Hydrophobic side chains and charged groups lie close together at this site, on a surface built from strands, helices and loops. A binder has to cover the oily parts without leaving polar groups cut off from both water and a partner. The target was NADH dehydrogenase [ubiquinone] 1 alpha subcomplex assembly factor 3 from Leotiomyceta fungi, and the binder was a nanobody, numbered sequentially along its chain. Every structure and binding effect here was computed, and none was measured.

Target sequence: MASESTLSALNVLADVAGPSTAIDACLPDGFQLDNGMRITDGDGCLLVDGEVFSWRPWEAGKGGGDSRGGMRAMINEKGQWDVNEEVWGVLKLVWPKPDLLILGLGASVYPISPATRRQINLLGIRIEVQDTRNAAAQFNLLATERGVQEVAAALIPVGWKPKP

Starting nanobody: QVQLVESGGGLVQTGDSLRLSCAASGRTFSIPTVGWFRQAPGKERELVAAIISSIYLIYYADFAKGRFTISRDNAKNMLYLRMSSLKPEDTAVYYCAARTELTLGFGAEEFDYWGQGTQVTVSS

Structure prediction before any mutation:
Amino acid sequence: MASESTLSALNVLADVAGPSTAIDACLPDGFQLDNGMRITDGDGCLLVDGEVFSWRPWEAGKGGGDSRGGMRAMINEKGQWDVNEEVWGVLKLVWPKPDLLILGLGASVYPISPATRRQINLLGIRIEVQDTRNAAAQFNLLATERGVQEVAAALIPVGWKPKP
Amino acid sequence: QVQLVESGGGLVQTGDSLRLSCAASGRTFSIPTVGWFRQAPGKERELVAAIISSIYLIYYADFAKGRFTISRDNAKNMLYLRMSSLKPEDTAVYYCAARTELTLGFGAEEFDYWGQGTQVTVSS
Repeated sequence: MASESTLSALNVLADVAGPSTAIDACLPDGFQLDNGMRITDGDGCLLVDGEVFSWRPWEAGKGGGDSRGGMRAMINEKGQWDVNEEVWGVLKLVWPKPDLLILGLGASVYPISPATRRQINLLGIRIEVQDTRNAAAQFNLLATERGVQEVAAALIPVGWKPKP
Repeated sequence: QVQLVESGGGLVQTGDSLRLSCAASGRTFSIPTVGWFRQAPGKERELVAAIISSIYLIYYADFAKGRFTISRDNAKNMLYLRMSSLKPEDTAVYYCAARTELTLGFGAEEFDYWGQGTQVTVSS
């Protein structure tokens, strides 16, 4: 018996195309997906249950603003990647929740704040932190091997410049 | 309490680009979800794209991915849809829509406020 995801159950169309959504390229200002979608303007990418979204975590909270492609404040005073919990809203709404979230933080790996790690762990989701290129490769592999319901990815473009 | 007015439709050729605009007025333009739908003759309204501002996401229907871009200008209370590489099958009435509840459903019945629509016709 196949478990129906919350995205399918919430969408009255129930015919959400579930073709694999693989990341073809990590670009300085976004992403190219194998379904033809191109994410631009420095937007992040969130992949959940076979769906892909443009994602703008820097717009939440005090550090959020209308910064485009530049210094988008997601690094706290301790040098940790830190975001408002609201940016995880899709993960709070989906059922079943993915077992693993792969987080790609741009051109390199940054530590995430304990608060940000807790936000995801409280949802029952394990988190793996990598640079965006490695995160995308791991997502493509694991989504194929385990299924799109089991693993999600949240990716920041490789051109993102952290603010010290 | 929210009024939406679309503009920018018209007759264009296959391969052209077109930008649709939606002017919002009233007290609630900060509504969590705004988006564009389209309806071809004899078909149901279908989602084109949506901005889910409260969780910082943008969603595109499969046919729109790679060709259409939704954006907004909060200072002007405007929502836009830039359509490129237009095809005859994109011919439809395009509607601006908004809703107040945060859900991930994108059926037309989930949306509370609608514009009157703007016709886009793409000739071969």

Each trial was compared with the parent, meaning the best design up to that point. The starting nanobody could not be placed reliably on the target, so its residues had no contacts that could be assigned.

Trial 1 changed binder L57→F and I58→V in CDR2, and L104→H in CDR3. The variant's predicted grip on the target loosened. Its placement was also uncertain, leaving no contacts to explain the loss, and the parent was kept.

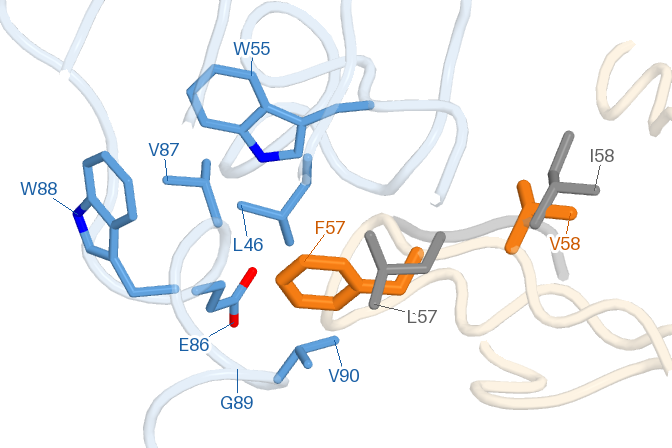
L57→F and I58→V with target residues including L46, W55 and V90; in the close-ups, old side chains are gray, new ones orange and target residues blue. These views use one predicted model apiece and draw its polar contacts as dashes; a bond that most other predictions lack is treated as absent in the text.

Trial 2 made Y59→S in CDR2, trading an aromatic ring for a small polar side chain. Modeling suggested that the binder lost affinity. No dependable pose emerged to show why.

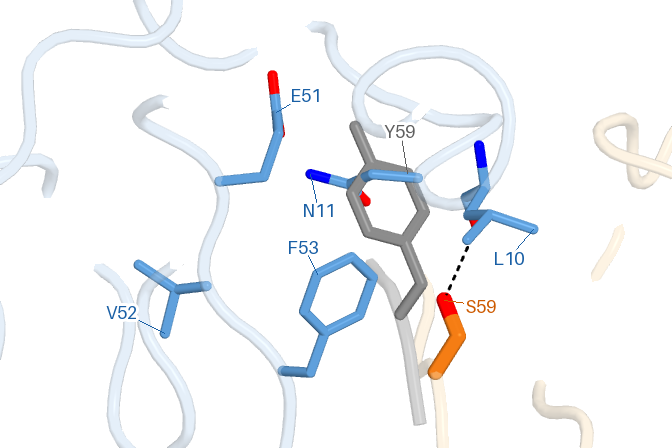
Y59→S with target L10, E51 and F53.

Trial 3 put a negative charge into CDR2 with Y56→E. The predicted verdict was a loss. With the binder still unplaced, no particular repulsion could be blamed.

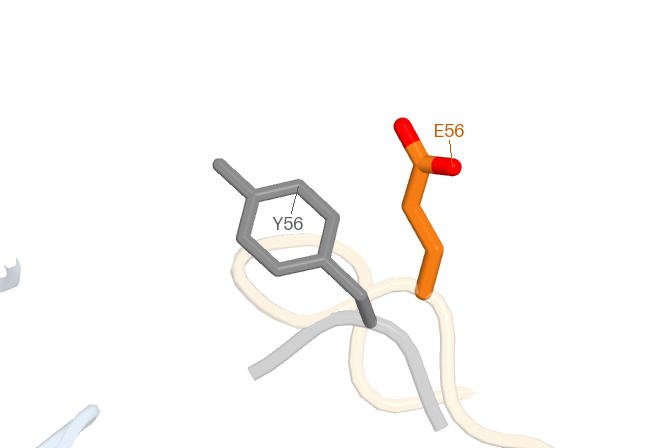
Y56→E, the old binder laid onto the new pose, with no target residue near enough to draw.

Trial 4 combined L57→Q and Y59→G, removing much of CDR2's hydrophobic surface. The modeled grip weakened. The pose remained unresolved, and the two effects could not be separated.

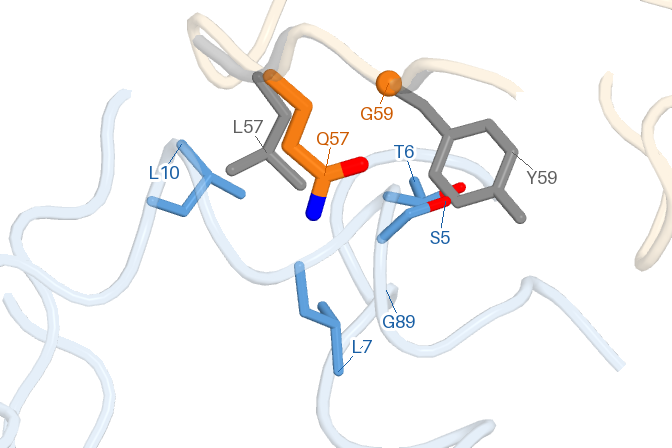
L57→Q and Y59→G with target L7, L10 and G89, the old binder laid onto the new pose.

Trial 5 replaced both of those tyrosines, through Y56→K and Y59→N, and added L104→M. Modeling pointed to lower affinity, again without a trustworthy interface to interpret.

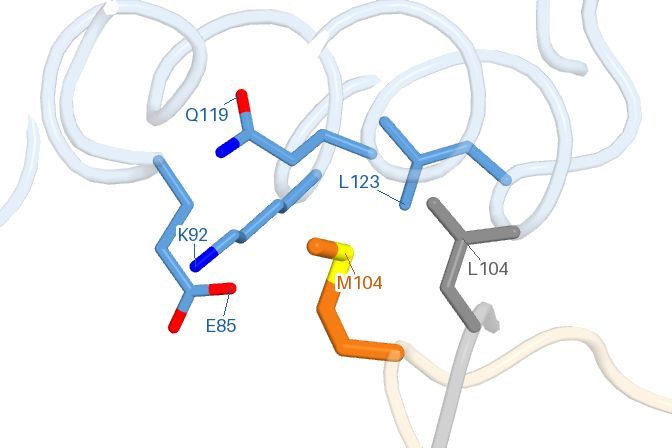
L104→M with target E85, K92 and L123, the old binder laid onto the new pose.

Trial 6 removed a side chain outright with Y56→G. The computed verdict was roughly neutral, and the parent stayed. Since neither design had a settled pose, this said little about what the position could contribute.

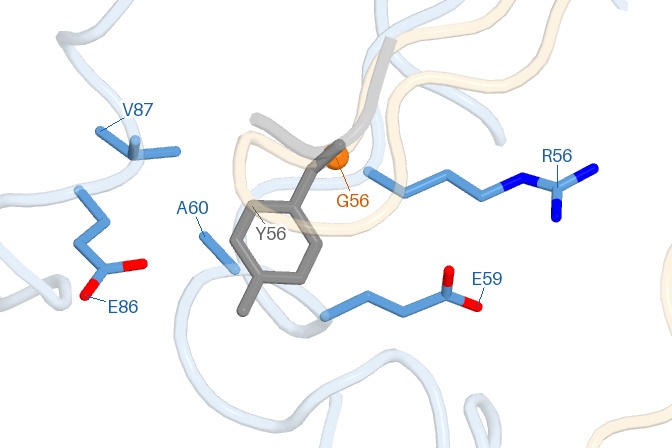
Y56→G with target R56, E59, A60, E86 and V87.

Trial 7 made binder S54→H and I58→T in CDR2, with G107→L in CDR3. The predicted hold on the target slackened. No firm contacts appeared that could account for it.

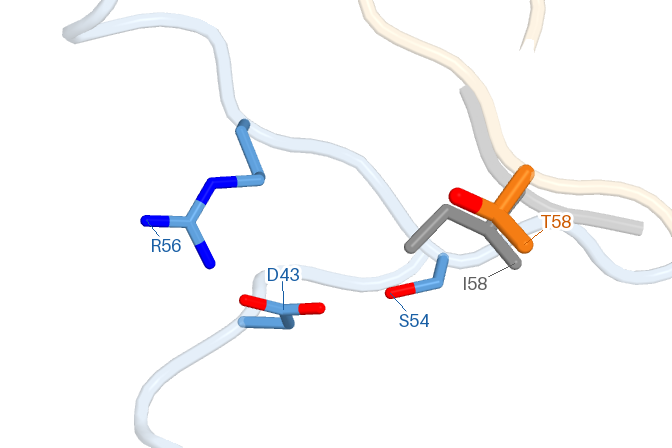
I58→T with target D43, S54 and R56.

Trial 8 rearranged the binder's charges through S54→D and Y56→R in CDR2 and E109→Y in CDR3. Modeling suggested that affinity fell. The placement was too uncertain to assign a partner to either new charge.

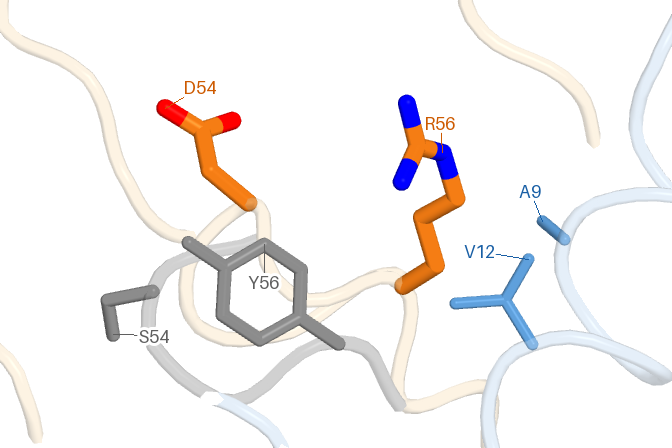
Binder Y56→R and S54→D with target A9 and V12, the old binder laid onto the new pose.

Trial 9 made L104→G alone, taking bulk out of CDR3 and freeing its backbone. The predicted verdict was a loss. Either effect might have been responsible, and there was no reliable pose to decide between them.

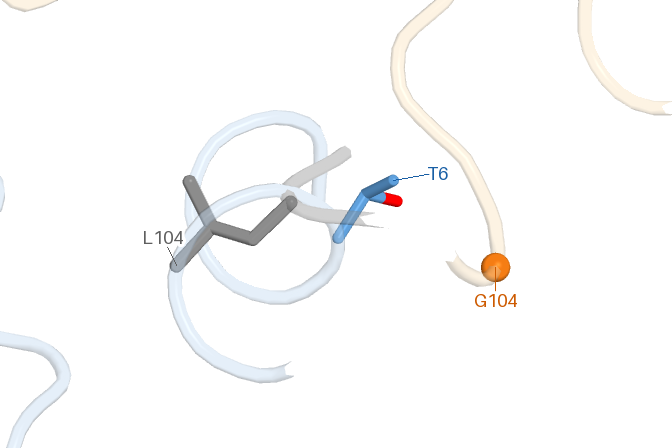
L104→G with target T6, the old binder laid onto the new pose.

Trial 10 shortened two side chains, with L57→A in CDR2 and E110→D in CDR3. The expected grip loosened. The binding geometry stayed undefined, and the starting design remained the parent.

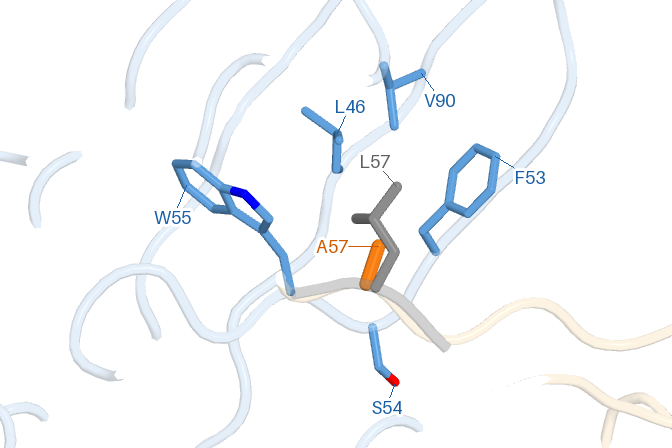
L57→A with target L46, F53, W55 and V90.

Trial 11 made Y56→F and I58→N in CDR2 and G105→L in CDR3, none of the old residues having an assignable contact. Modeling suggested that the binder gained affinity, and all three changes were carried forward.

The binder now had a credible pose. Its F56 formed a backbone-to-backbone hydrogen bond with target R56 and rested against the target's helical residues E59, A60, E86 and V87. Binder N58 paired its backbone with that of target S54, on a strand, and also hydrogen-bonded to target R56. L105 found no lasting contact. CDR2 seemed to lie alongside the target strand, with the asparagine offering a polar group that isoleucine lacked, although no change was tested separately.

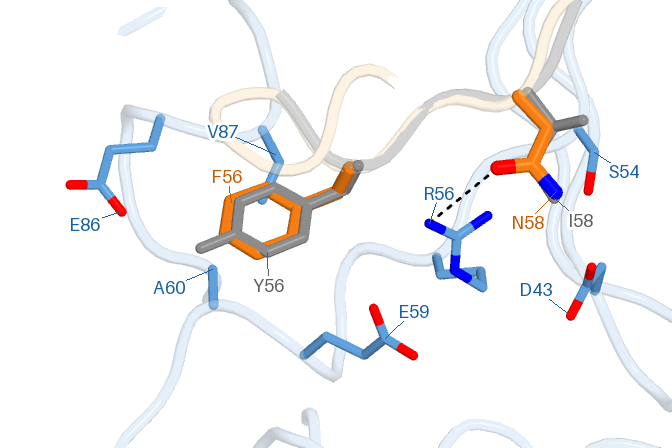
Y56→F and I58→N with target S54, R56, E59, A60, E86 and V87.

Trial 12 combined I31→L in CDR1 with Y59→F. Binder I31 had no steady contact, while Y59 lay against target E51 and F53 and hydrogen-bonded to E51. The predicted verdict was a gain, and this design became the parent.

F59 kept both packing partners without the hydrogen bond, L31 remained uninvolved, and binder L104 picked up target L7. The ring probably mattered more than the hydroxyl, since an exposed hydrogen bond often does little more than replace one with water. An indirect contribution from L31 could not be excluded.

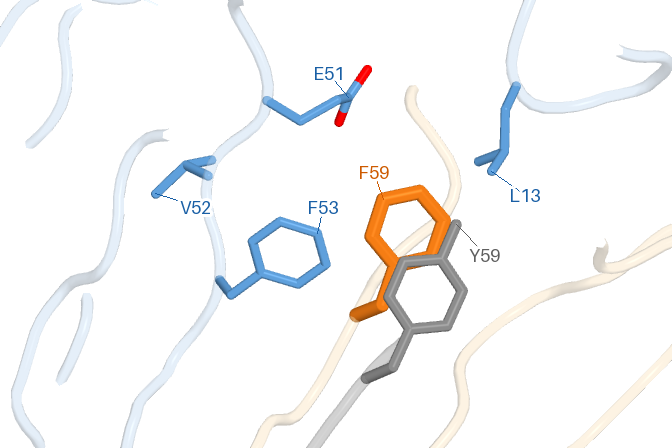
Y59→F with target L13, E51, V52 and F53.

Trial 13 made F56→G and F59→V. Binder F56 had bonded to the backbone of target R56 and covered E59, A60, E86 and V87, while F59 had leaned on target E51 and F53. The predicted grip loosened sharply, and the parent was kept.

The variant could no longer be placed with confidence. Losing both rings likely removed too much packing surface. Glycine at 56 had been neutral in trial 6, but that parent had no defined interface to lose.

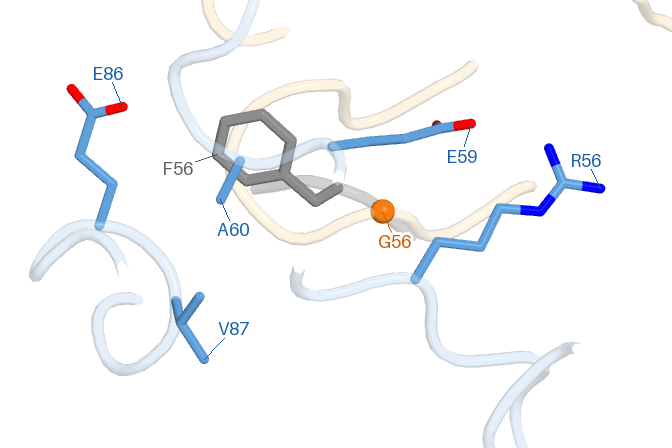
F56→G with target R56, E59, A60, E86 and V87.

Trial 14 made L57→Y, N58→G and F59→I. Binder L57 had sat among the target's hydrophobic L46, F53, W55 and V90. N58 had engaged target S54 and R56, and F59 had touched E51 and F53. Modeling suggested a large loss of affinity.

Y57 retained the leucine's partners and added hydrogen bonds to the backbone of target V87 and G89. I59 kept its predecessor's partners and reached target L10. G58 still paired with S54 but lost the bond to R56. The pose shifted, however, separating binder F56 from target V87 and binder L104 from target V90. The bulky tyrosine may have displaced the loop, or the glycine may have loosened it. New hydrogen bonds did not guarantee a better overall fit.

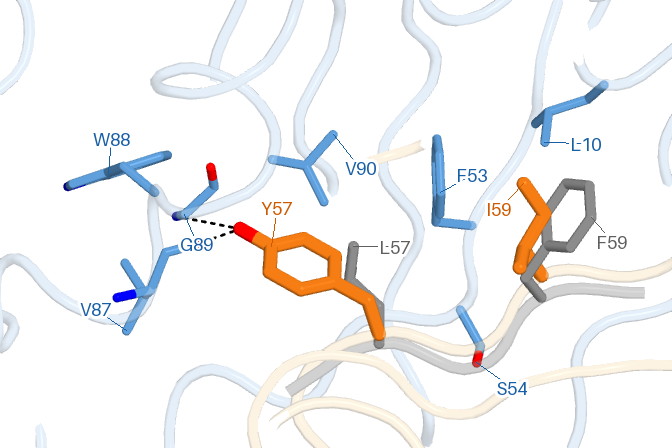
L57→Y and F59→I with target L10, F53, V87, G89 and V90.

Trial 15 combined L57→M with L102→M and F106→Y in CDR3. Binder L57 had occupied the same hydrophobic patch, L102 had rested on target L93, and F106 had only grazed target L13. The computed verdict was a heavy loss.

No reliable pose survived. Flexible methionines may have located the loops less well than leucines, though the added hydroxyl at 106 could also have contributed.

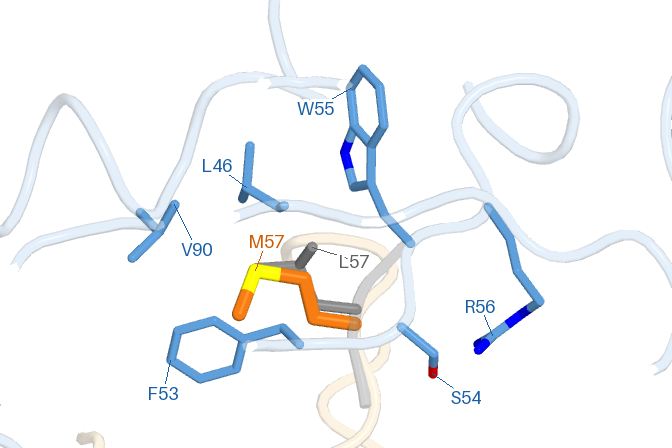
L57→M with target L46, F53, W55 and V90.

Trial 16 made I55→K and L57→S in CDR2 and L105→Y in CDR3. Binder I55 had lain over target G89, L57 had met L46, F53, W55 and V90, and L105 had brushed target L10. The modeled grip became far weaker.

The placement again became uncertain. A charge and a hydroxyl were plausibly poor substitutes for hydrocarbon against this nonpolar surface, but neither was isolated from the change at 105.

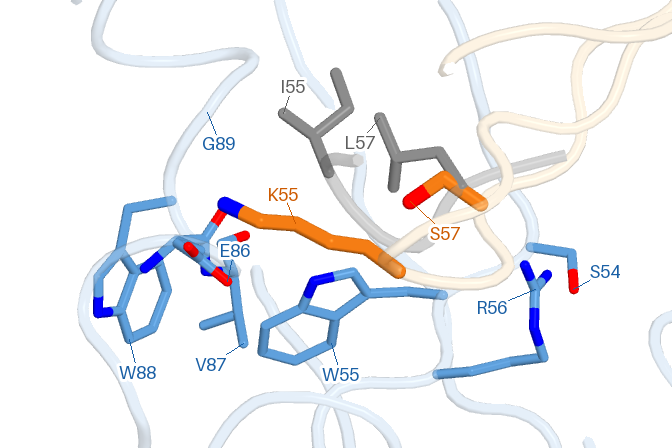
L57→S and I55→K with target W55, V87 and G89, the variant laid onto the parent's pose.

Trial 17 paired N58→A with F106→L. Binder N58 had hydrogen-bonded to target S54 and R56, whereas F106 had only a marginal contact with target L13. Modeling suggested that affinity dropped steeply, so the trial 12 design remained the parent.

The variant had no convincing pose. Alanine could still have paired through its backbone, so the missing amide was a likely cause, consistent with trial 14. F106 might also have supported the shape of CDR3.

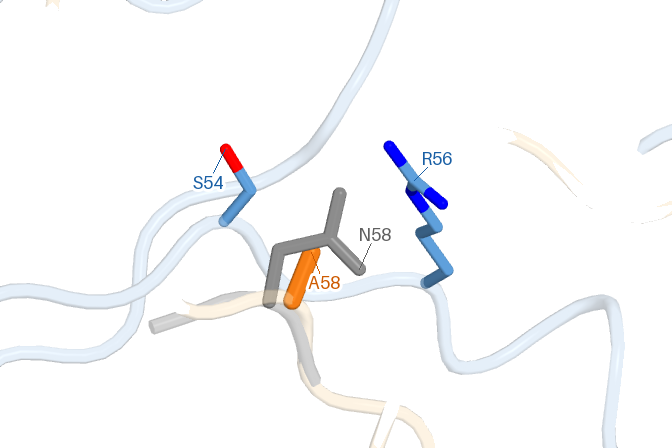
N58→A with target S54 and R56.

Trial 18 made L57→V alone, shortening the side chain that had touched target L46, F53, W55 and V90. The predicted verdict was a large gain, and the change was kept.

V57 gave up L46 but held F53, W55 and V90, and binder I55 gained a contact with V90. Valine favors an extended backbone, so it may have steadied the strand pairing while letting CDR2 settle closer. The other replacements at 57, smaller or larger, had all lacked its β-branching, though each came with additional changes.

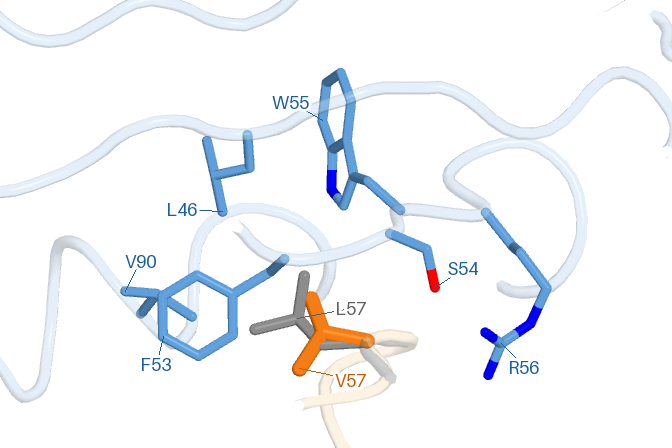
L57→V with target L46, F53, W55 and V90.

That design was the best overall, with a confidently modeled interface and far better predicted binding than the start. It carried I31→L, Y56→F, L57→V, I58→N, Y59→F and G105→L.

Final nanobody: QVQLVESGGGLVQTGDSLRLSCAASGRTFSLPTVGWFRQAPGKERELVAAIISSIFVNFYADFAKGRFTISRDNAKNMLYLRMSSLKPEDTAVYYCAARTELTLLFGAEEFDYWGQGTQVTVSS

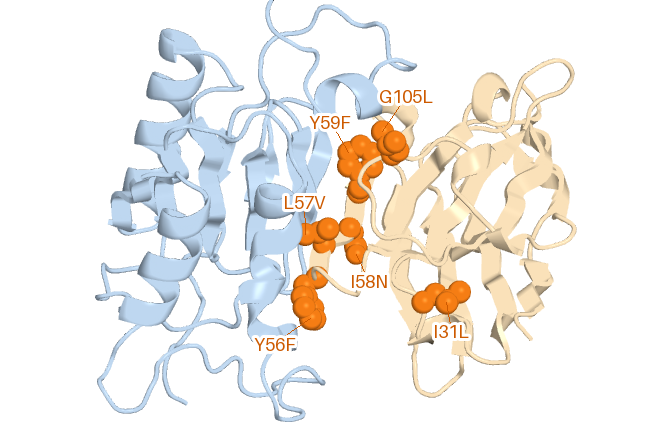
The final complex, with the target pale blue, the binder pale orange and side chains that differ from the start as orange spheres.

The predictions favored an interface carried by binder positions 55 to 59, with backbone bonds to target S54 and R56. They favored a hydrophobic residue at 55 over target G89 and V90, phenylalanine at 56 against the helices, and a compact valine at 57 on target F53, W55 and V90. Asparagine suited 58, beside target R56, and phenylalanine suited 59, on target E51 and F53. Only the preference at 57 rested on a single change in a well-placed binder.

Around that core, the CDR3 leucines at 102 and 104 covered target L93, with L104 also reaching V90. Framework Y60 and K65 lay on target M37, and K65 formed a salt bridge with target E51. Binder D62 sat close to the same glutamate, a possible repulsion that went untested. Within the limits of combined changes, the predictions argued against stripping the rings from 56 and 59, losing the amide at 58, making 55 and 57 polar, or putting a long or bulky side chain at 57.